# Antibody Mutations at the Surface of a DUF4248 Domain Protein

The target was a DUF4248 domain-containing protein from Bacteroidales: MSDFKIHAYGLQELAMLYFPNSTPQSASNQLKKWMNKEKLLAKLEDAGYSTGQKILTPRQVRTITDHVGEP

The first reference was an antibody Fv with a heavy chain (HC) and a light chain (LC), each numbered sequentially: VH: EVQLVESGGVLVKPGGSLKLSCAASGFTISDKWFSWVRQTPEKRLEWVATIWHNDGAKYYTDDVKGRFTVSRDNARNNLFLQMSHLRSEDTGIYYCSRIRVSSGNAFWGRGTTLTVSS VL: DIQMTQSPTSLSVSVGETVTITCRISENVYSQRAWYQQKEGKSPQLLVYAASNLADGVPSRFSGSGSGTQYSLKINSLQSEDFGNYYCQHRIFQLVTFGGGTKVEIK

The predicted pose of the binder on its target:
Amino acid sequence: MSDFKIHAYGLQELAMLYFPNSTPQSASNQLKKWMNKEKLLAKLEDAGYSTGQKILTPRQVRTITDHVGEP
Amino acid sequence: EVQLVESGGVLVKPGGSLKLSCAASGFTISDKWFSWVRQTPEKRLEWVATIWHNDGAKYYTDDVKGRFTVSRDNARNNLFLQMSHLRSEDTGIYYCSRIRVSSGNAFWGRGTTLTVSS
Amino acid sequence: DIQMTQSPTSLSVSVGETVTITCRISENVYSQRAWYQQKEGKSPQLLVYAASNLADGVPSRFSGSGSGTQYSLKINSLQSEDFGNYYCQHRIFQLVTFGGGTKVEIK
Repeated sequence: MSDFKIHAYGLQELAMLYFPNSTPQSASNQLKKWMNKEKLLAKLEDAGYSTGQKILTPRQVRTITDHVGEP
Repeated sequence: EVQLVESGGVLVKPGGSLKLSCAASGFTISDKWFSWVRQTPEKRLEWVATIWHNDGAKYYTDDVKGRFTVSRDNARNNLFLQMSHLRSEDTGIYYCSRIRVSSGNAFWGRGTTLTVSS
Repeated sequence: DIQMTQSPTSLSVSVGETVTITCRISENVYSQRAWYQQKEGKSPQLLVYAASNLADGVPSRFSGSGSGTQYSLKINSLQSEDFGNYYCQHRIFQLVTFGGGTKVEIK
């Protein structure tokens, strides 16, 4: 089984890596809760993130994993 | 074959300093985060420190802050734990590990034993 | 601080018995949970991740369950190679916490 790698992900796709036993909607909702925390949201906005975005760039994925750890 | 091999654990007097090393093989440590976990003589597992996949993010359990520094050398595929002002409570087996909770791709080194005693 | 209470601290059991180990965390933080096995003289090895997913190569007699503040590891029909120490593990972001451990030994 390959290890996690930084690349572009769908938001739901990345969320399912963090919460593999959740429904896709529940996983996305939980990841969005993490992403909306004040310190992480500011870093994501600096990386070009806007609310409602469904595909995350590699920089945005790295920003998330730098803050919450790898899935 | 993926391996982590810790080294440098010895007997040290209280107040002493020591640097532990962790050599990774079978994969590159670049862009991955790693933790140091120690096991006390009572068999408790205690998280010590984490270094994230860049050199700027380092985290420590409260009782080692200011005494321990985690670092990495991506080019040599090594991780390090620099320890100072050692106490008898620091005695234990020190593991470097890739700890995961959402993925099955986790692994630990074999450990290196530190004894802090007069 | 997130507190973890793992119970029981020890079990003395025979081959073929079913055991359950429980881990309780002090608050629900919607984190992920893992279980580790450590045999004498060896490093910890992952058994369960994401509360209920078996790591590769782990026999199906092991199962994980639970959510929120309580989760469990069950060993059905314990085998001689299952004796050792078991630890629950929790992570929220950079904060890693282990349970106190459960020693499972032969009766």

The structures here, and every verdict on binding, were computed from a structure prediction model's view of the interface; nothing was measured.

## 1. LC F93Y

This variant changed one residue in CDR-L3. In the reference, LC Phe93 lay against the target's Trp34 and Val68. The mutation kept the aromatic ring and added a hydroxyl group.

F93Y came out behind in the prediction, so the reference was kept. Tyr93 still covered Trp34 and Val68 and also reached Lys37, but HC Asn105 lost its hydrogen bond to Asp3. A likely reason is that a polar hydroxyl suited this largely nonpolar contact less well than plain phenylalanine.

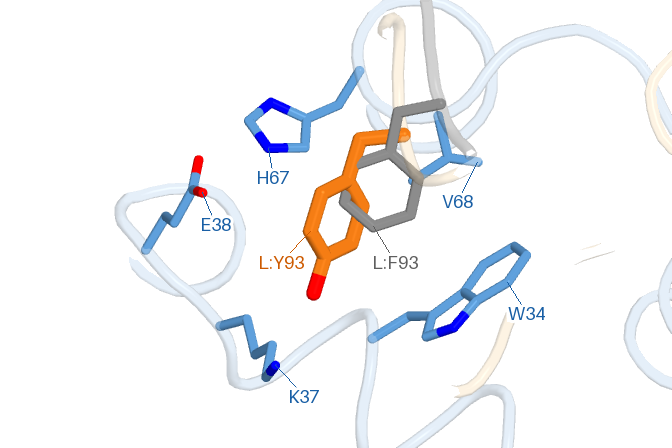
Close-up of LC F93Y, with the old side chain in gray, the new one in orange and target residues, including Trp34, Lys37 and Val68, in blue. These views use one predicted model apiece and draw its polar contacts as dashes; the discussion ignores those that don't recur across predictions.

## 2. LC A50S

LC Ala50, in CDR-L2, rested on the target's Pro20, while its backbone hydrogen-bonded to Asn21. The mutation replaced its methyl group with a small polar side chain.

A50S was computed to be strongly unfavorable, and the reference stayed the same. The model could not place Ser50 with confidence, so no new contacts can be read from it. The contacts therefore do not explain why so small a change cost so much.

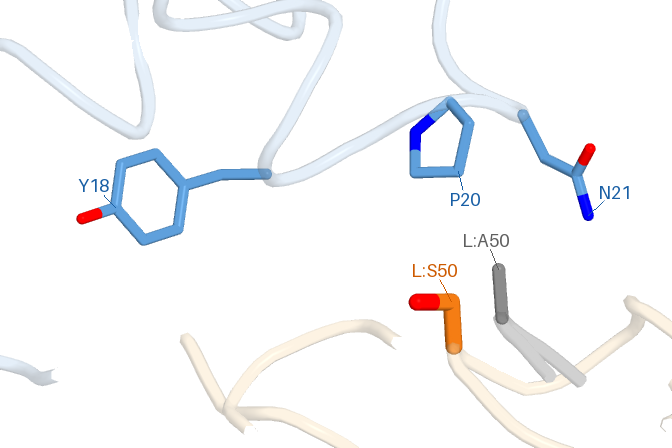
Close-up of LC A50S, with the target's Tyr18, Pro20 and Asn21.

## 3. LC S31N

LC Ser31, in CDR-L1, made no lasting contact with the target. The mutation exchanged it for a larger polar residue.

S31N was predicted to be helpful, and it became the reference. Asn31 did not touch the target either. The gains appeared elsewhere: HC Trp52 and HC Tyr59 formed hydrogen bonds to Asp66, the latter to its backbone, and LC Gln32 settled against Trp34. Any benefit was presumably indirect, and the contacts do not show how it arose.

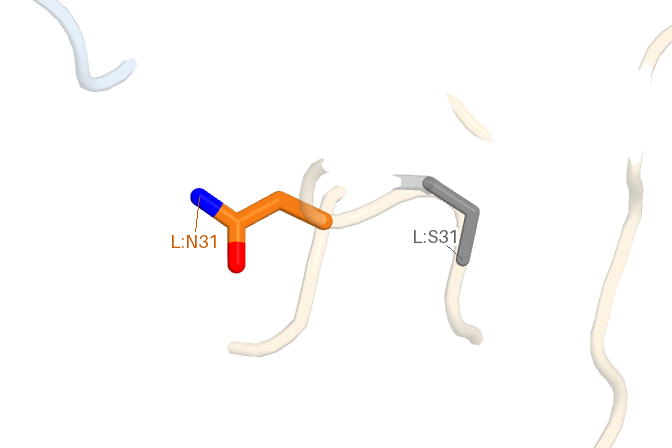
Close-up of LC S31N, where no target residue is close enough to be drawn.

## 4. HC W52S, HC G56S and LC Y30F

Two mutations fell in CDR-H2 and one in CDR-L1. HC Trp52 hydrogen-bonded to Asp66 and lay against Asp66 and Glu70, HC Gly56 had no lasting contact, and LC Tyr30 touched the target's Gln30 and Trp34.

The combination came out ahead in the prediction and became the reference. The binder shifted on the target. HC Ser52 lost its contact, HC Ser56 gained a hydrogen bond to Asp66, and LC Phe30 moved onto Lys33. HC Asp31 and HC Lys32 formed salt bridges with Lys5 and Asp3, while HC Arg98 and HC Arg100 gave up theirs with Asp3. The polar Ser56 probably suited the acidic Asp66, but the three mutations cannot be ranked separately.

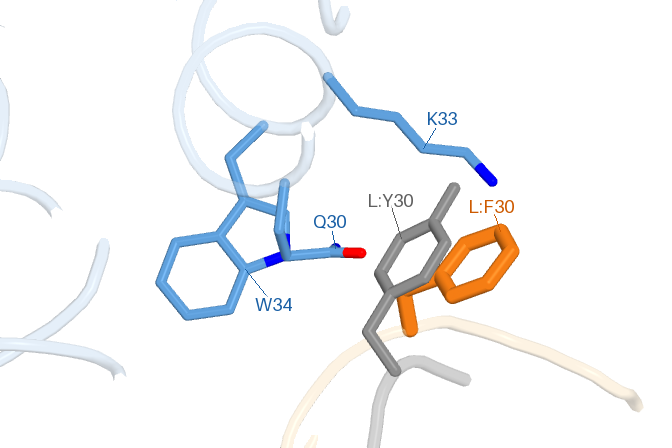
Close-up of LC Y30F, with the old binder laid onto the new pose and the target's Gln30, Lys33 and Trp34.

## 5. HC I99S

HC Ile99, in CDR-H3, made only marginal contact with Glu70. This mutation put a small polar residue in place of a bulky greasy one.

I99S was computed to be unfavorable, and the reference was retained. Ser99 had the same slight contact with Glu70. Nearby, however, HC Val101 came away from Trp34 and Val68, and HC Ser102 lost its hydrogen bond to the backbone of Pro71. Ile99 may have mattered mainly through its neighbors in the loop.

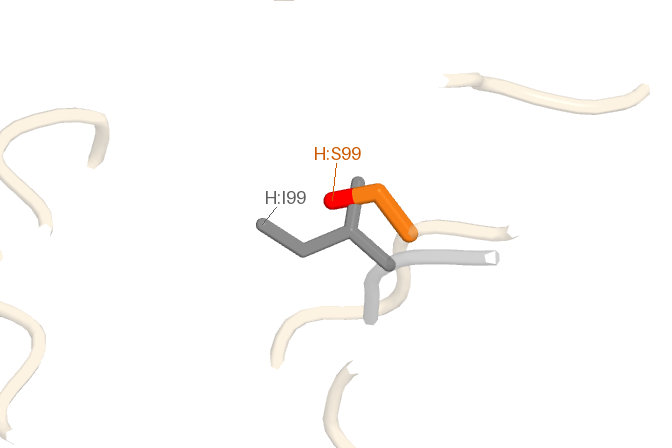
Close-up of HC I99S, where no target residue is close enough to be drawn.

## 6. HC A57K

HC Ala57, in CDR-H2, sat against Asp66. The mutation introduced a long, positively charged side chain.

A57K was predicted to be harmless, roughly level with the reference, and was not carried forward. Lys57 lay against His67 but came near the target's Lys43, which is also positive. HC His53 gained a hydrogen bond to Asp66, while HC Asp31 lost its salt bridge with Lys5. These gains and losses may simply have offset one another.

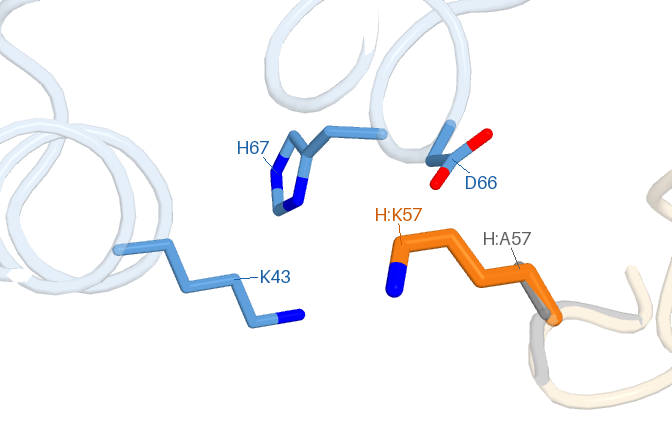
Close-up of HC A57K, with the old binder laid onto the new pose and the target's Lys43, Asp66 and His67.

## 7. HC S56L, HC R98Q and LC F30Q

HC Ser56 hydrogen-bonded to Asp66, HC Arg98 formed a salt bridge with Glu70, and LC Phe30 lay against Lys33. The variant replaced all three.

Together they were computed to be strongly unfavorable, and the reference did not change. HC Leu56 and HC Gln98 made no lasting contact, while LC Gln30 met the target's own Gln30. Leucine cannot hydrogen-bond through its side chain, and neutral glutamine cannot form a salt bridge, which may account for part of the loss. The share of each mutation is unknown.

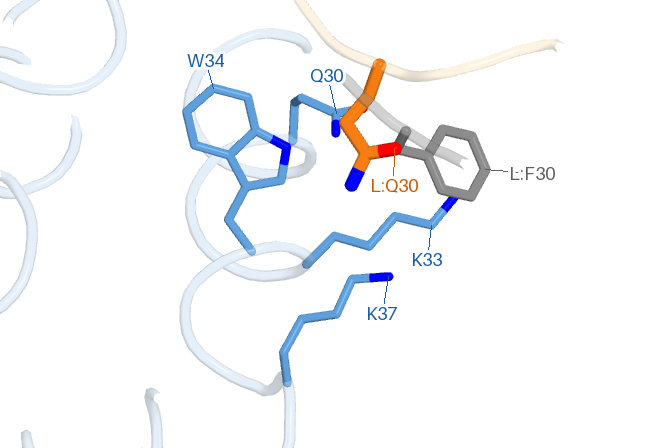
Close-up of LC F30Q, with the target's Gln30, Lys33, Trp34 and Lys37.

## 8. HC R98K, LC F30L and LC Q94N

HC Arg98 was again paired with Glu70, and LC Phe30 with Lys33. In CDR-L3, LC Gln94 hydrogen-bonded to the backbone of His67 and Val68. The new residues were similar in character to the old ones.

Even so, the variant came out far behind in the prediction, and the reference stood. HC Lys98 lost the salt bridge despite keeping a positive charge. LC Leu30 moved onto Phe19 and Gln30, and LC Asn94 only grazed Val68. Asparagine's shorter side chain may have been unable to keep Gln94's hydrogen bonds, though no mutation was tested alone.

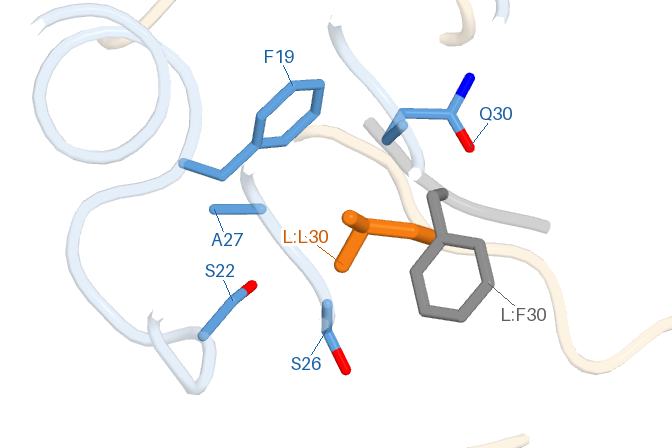
Close-up of LC F30L, with the old binder laid onto the new pose and target residues including Phe19 and Gln30.

## 9. HC Y59F

HC Tyr59, in CDR-H2, hydrogen-bonded to the backbone of Asp66. The mutation removed only its hydroxyl group.

Y59F was predicted to be harmful, and the reference was kept. Phe59 had just a slight contact with Asp66, and the hydrogen bond was gone. HC Trp33 also lost its backbone hydrogen bond to Glu70. Since phenylalanine lacks the hydroxyl, the missing hydrogen bond is the likeliest reason.

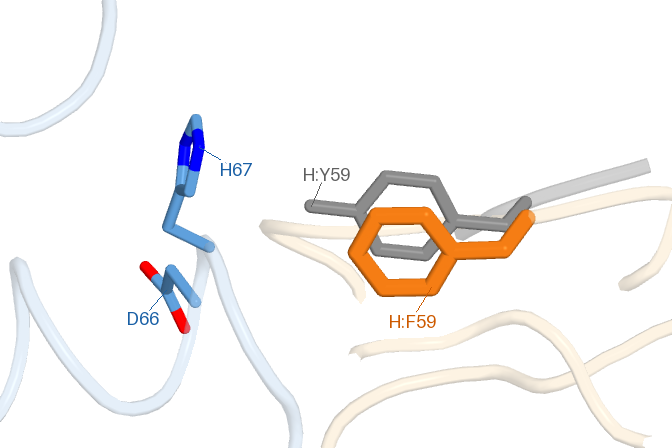
Close-up of HC Y59F, with the target's Asp66 and His67.

## 10. HC W33T, HC H53F and HC S102A

HC Trp33 covered Thr65, Asp66, Gly69 and Glu70, with a backbone hydrogen bond to Glu70. HC His53 only brushed Ile6. HC Ser102 touched Pro20 and hydrogen-bonded to the backbone of Pro71.

This combination was computed to be favorable and became the reference. HC Thr33 kept the backbone hydrogen bond to Glu70, HC Phe53 spread over Ile6, Arg62, Thr65 and Glu70, and HC Ala102 met Tyr18 and Pro20 while pairing backbone to backbone with Pro71. HC Arg98 and HC Arg100 regained salt bridges with Asp3. The larger nonpolar surface of Phe53 may have helped, but the mutations were not separated.

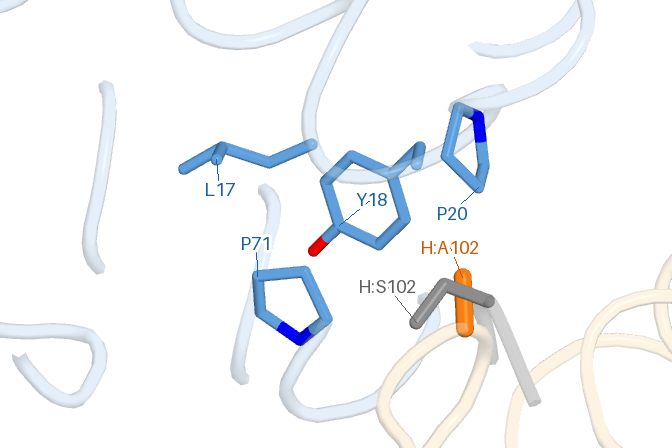
Close-up of HC S102A, with the target's Leu17, Tyr18, Pro20 and Pro71.

## 11. HC K32H, HC F53R and LC Q32L

HC Lys32 had marginal contact with Asp3 and Glu70, HC Phe53 covered Ile6, Arg62, Thr65 and Glu70, and LC Gln32 lay against Trp34.

The variant was predicted to be severely harmful, leaving the reference in place. HC His32 kept the same slight contacts, and LC Leu32 touched Phe19 and Trp34. HC Arg53 gained a salt bridge with Asp66 and a hydrogen bond to Thr65, but sat near the target's Arg62. Repulsion between those two positive charges may have contributed.

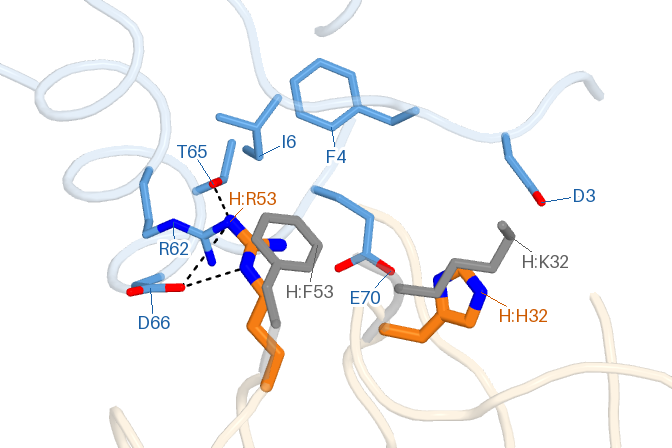
Close-up of HC F53R and HC K32H, with target residues including Asp3, Arg62, Thr65 and Asp66.

## 12. HC A57V, HC I99R and LC Q32L

HC Ala57 sat against Asp66, HC Ile99 had no lasting contact, and LC Gln32 lay against Trp34.

The three together came out behind in the prediction, and the reference remained. HC Val57 and LC Leu32 kept the contacts of the residues they replaced, and HC Arg99 only skimmed Glu70. Elsewhere, HC Arg100 lost its salt bridge with Asp3, and HC Ala102 its backbone pairing with Pro71. The contacts do not show which mutation was responsible.

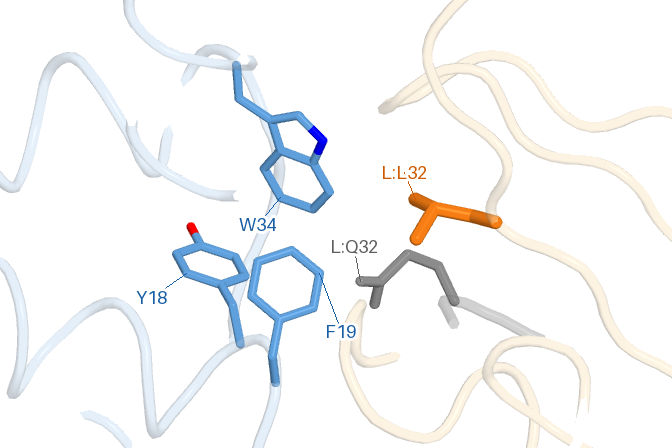
Close-up of LC Q32L, with the target's Tyr18, Phe19 and Trp34.

## 13. HC A57H, HC A102L and LC F30L

HC Ala57 rested on Asp66, HC Ala102 met Tyr18 and Pro20 and paired with the backbone of Pro71, and LC Phe30 lay against Trp34.

This variant was computed to be highly unfavorable, so the reference held. HC His57 stayed on Asp66, and LC Leu30 had only slight contact with Phe19 and Trp34. HC Leu102 touched Tyr18 and Pro71, but the backbone pairing was lost both there and at HC Ser103. Leucine's extra bulk may have disturbed this stretch of the loop.

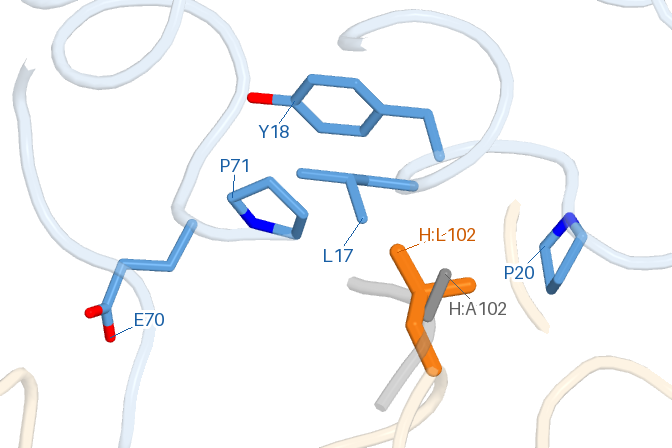
Close-up of HC A102L, with target residues including Tyr18, Pro20 and Pro71.

## 14. HC F53R, HC R100G and LC L95P

HC Phe53 held its broad contact with Ile6, Arg62, Thr65 and Glu70. HC Arg100 formed salt bridges with Asp3 and Glu70, and LC Leu95 had no lasting contact.

The combination came out far behind in the prediction, and the reference was unchanged. None of the new residues could be placed with confidence. Glycine has no side chain with which to replace arginine's salt bridges, a plausible part of the loss, but the three effects cannot be divided.

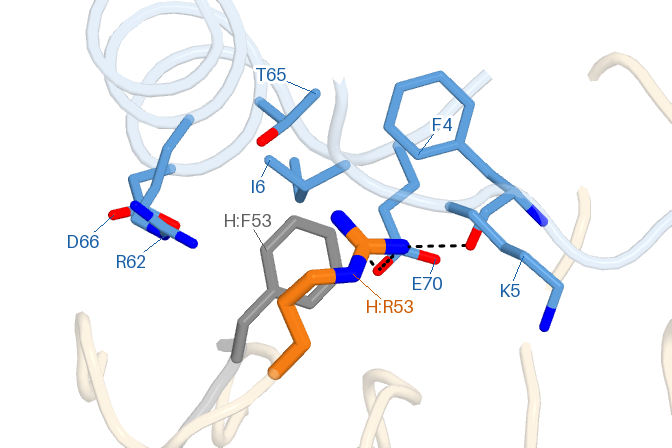
Close-up of HC F53R, with target residues including Ile6, Arg62, Thr65 and Glu70.

## 15. HC F53W, HC S103V and LC F93I

HC Phe53 was in the same broad contact, HC Ser103 paired backbone to backbone with Pro71, and LC Phe93 lay against Trp34, Lys37, His67 and Val68.

The variant was predicted to be very harmful, and the reference was retained. HC Trp53 gained a hydrogen bond to Glu70 and touched Phe4, but left Arg62 and Thr65. HC Val103 lost the backbone pairing, and LC Ile93 kept only Trp34 and Val68. Losing the aromatic ring at LC 93 may have mattered, alongside the other changes.

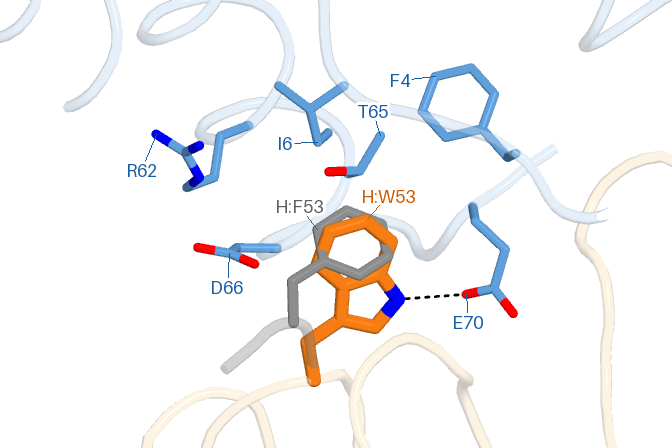
Close-up of HC F53W, with target residues including Phe4, Ile6, Arg62 and Glu70.

## 16. HC R98Y, HC S103M and LC F93L

HC Arg98 formed salt bridges with Asp3 and Glu70. HC Ser103 and LC Phe93 had the same contacts as before.

Together these mutations were computed to be strongly unfavorable, and the reference was not replaced. HC Tyr98 hydrogen-bonded to Glu70 and touched Met1, HC Met103 also moved to Met1, and LC Leu93 kept only Trp34 and Val68. Uncharged tyrosine could not restore the salt bridges, a likely contributor among the three.

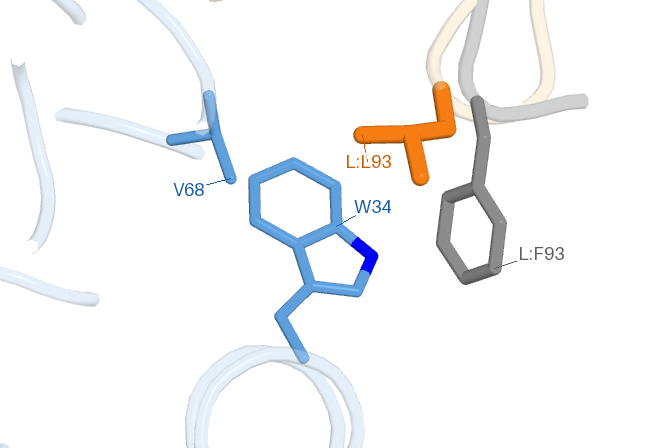
Close-up of LC F93L, with the old binder laid onto the new pose and the target's Trp34 and Val68.

## The best design

The reference set by variant 10 was the overall best, computed to be far ahead of the starting antibody. It carried HC W33T, W52S, H53F, G56S and S102A, with LC Y30F and S31N: VH: EVQLVESGGVLVKPGGSLKLSCAASGFTISDKTFSWVRQTPEKRLEWVATISFNDSAKYYTDDVKGRFTVSRDNARNNLFLQMSHLRSEDTGIYYCSRIRVASGNAFWGRGTTLTVSS VL: DIQMTQSPTSLSVSVGETVTITCRISENVFNQRAWYQQKEGKSPQLLVYAASNLADGVPSRFSGSGSGTQYSLKINSLQSEDFGNYYCQHRIFQLVTFGGGTKVEIK

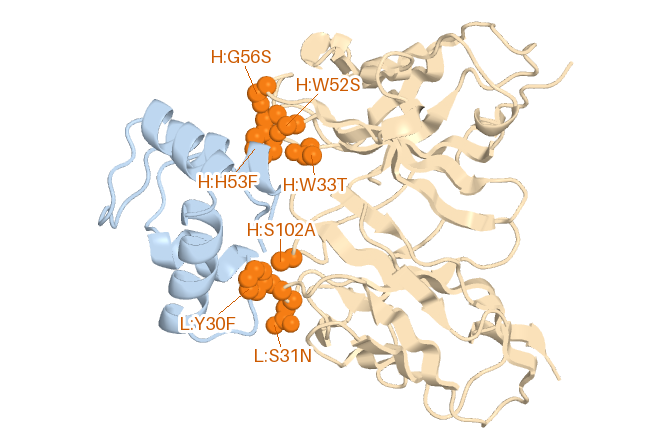
The whole final complex, with the target in pale blue, the binder in pale orange and side chains that differ from the start shown as orange spheres.

## What this target wants from a binder

The predictions favored positive charge facing the target's Asp3 and Glu70. Arginine at HC 98 and HC 100 supplied it; glutamine, lysine and tyrosine at 98, and glycine at 100, appeared only in variants that fell far behind, always with other mutations.

Around Asp66, they favored tyrosine at HC 59, where losing the hydroxyl alone was harmful. Serine at HC 56 looked suitable too, though it was never isolated. Phenylalanine at HC 53 came with a gain, and the arginine and tryptophan variants fell far behind, all in combinations.

On the light chain, the predictions favored phenylalanine at position 93, against Trp34 and Val68. Tyrosine alone was worse, and isoleucine and leucine appeared only in poor combinations. Alanine at LC 50, beside Pro20, was the clearest case for leaving a residue alone, although only serine was tried. Glutamine at LC 94 and phenylalanine at LC 30 had weaker, combined support.

What the predictions advised against was removing charge near Asp3 and Glu70, adding positive charge near Arg62, and placing bulk at HC 102. The last two rest on combined mutations and remain tentative.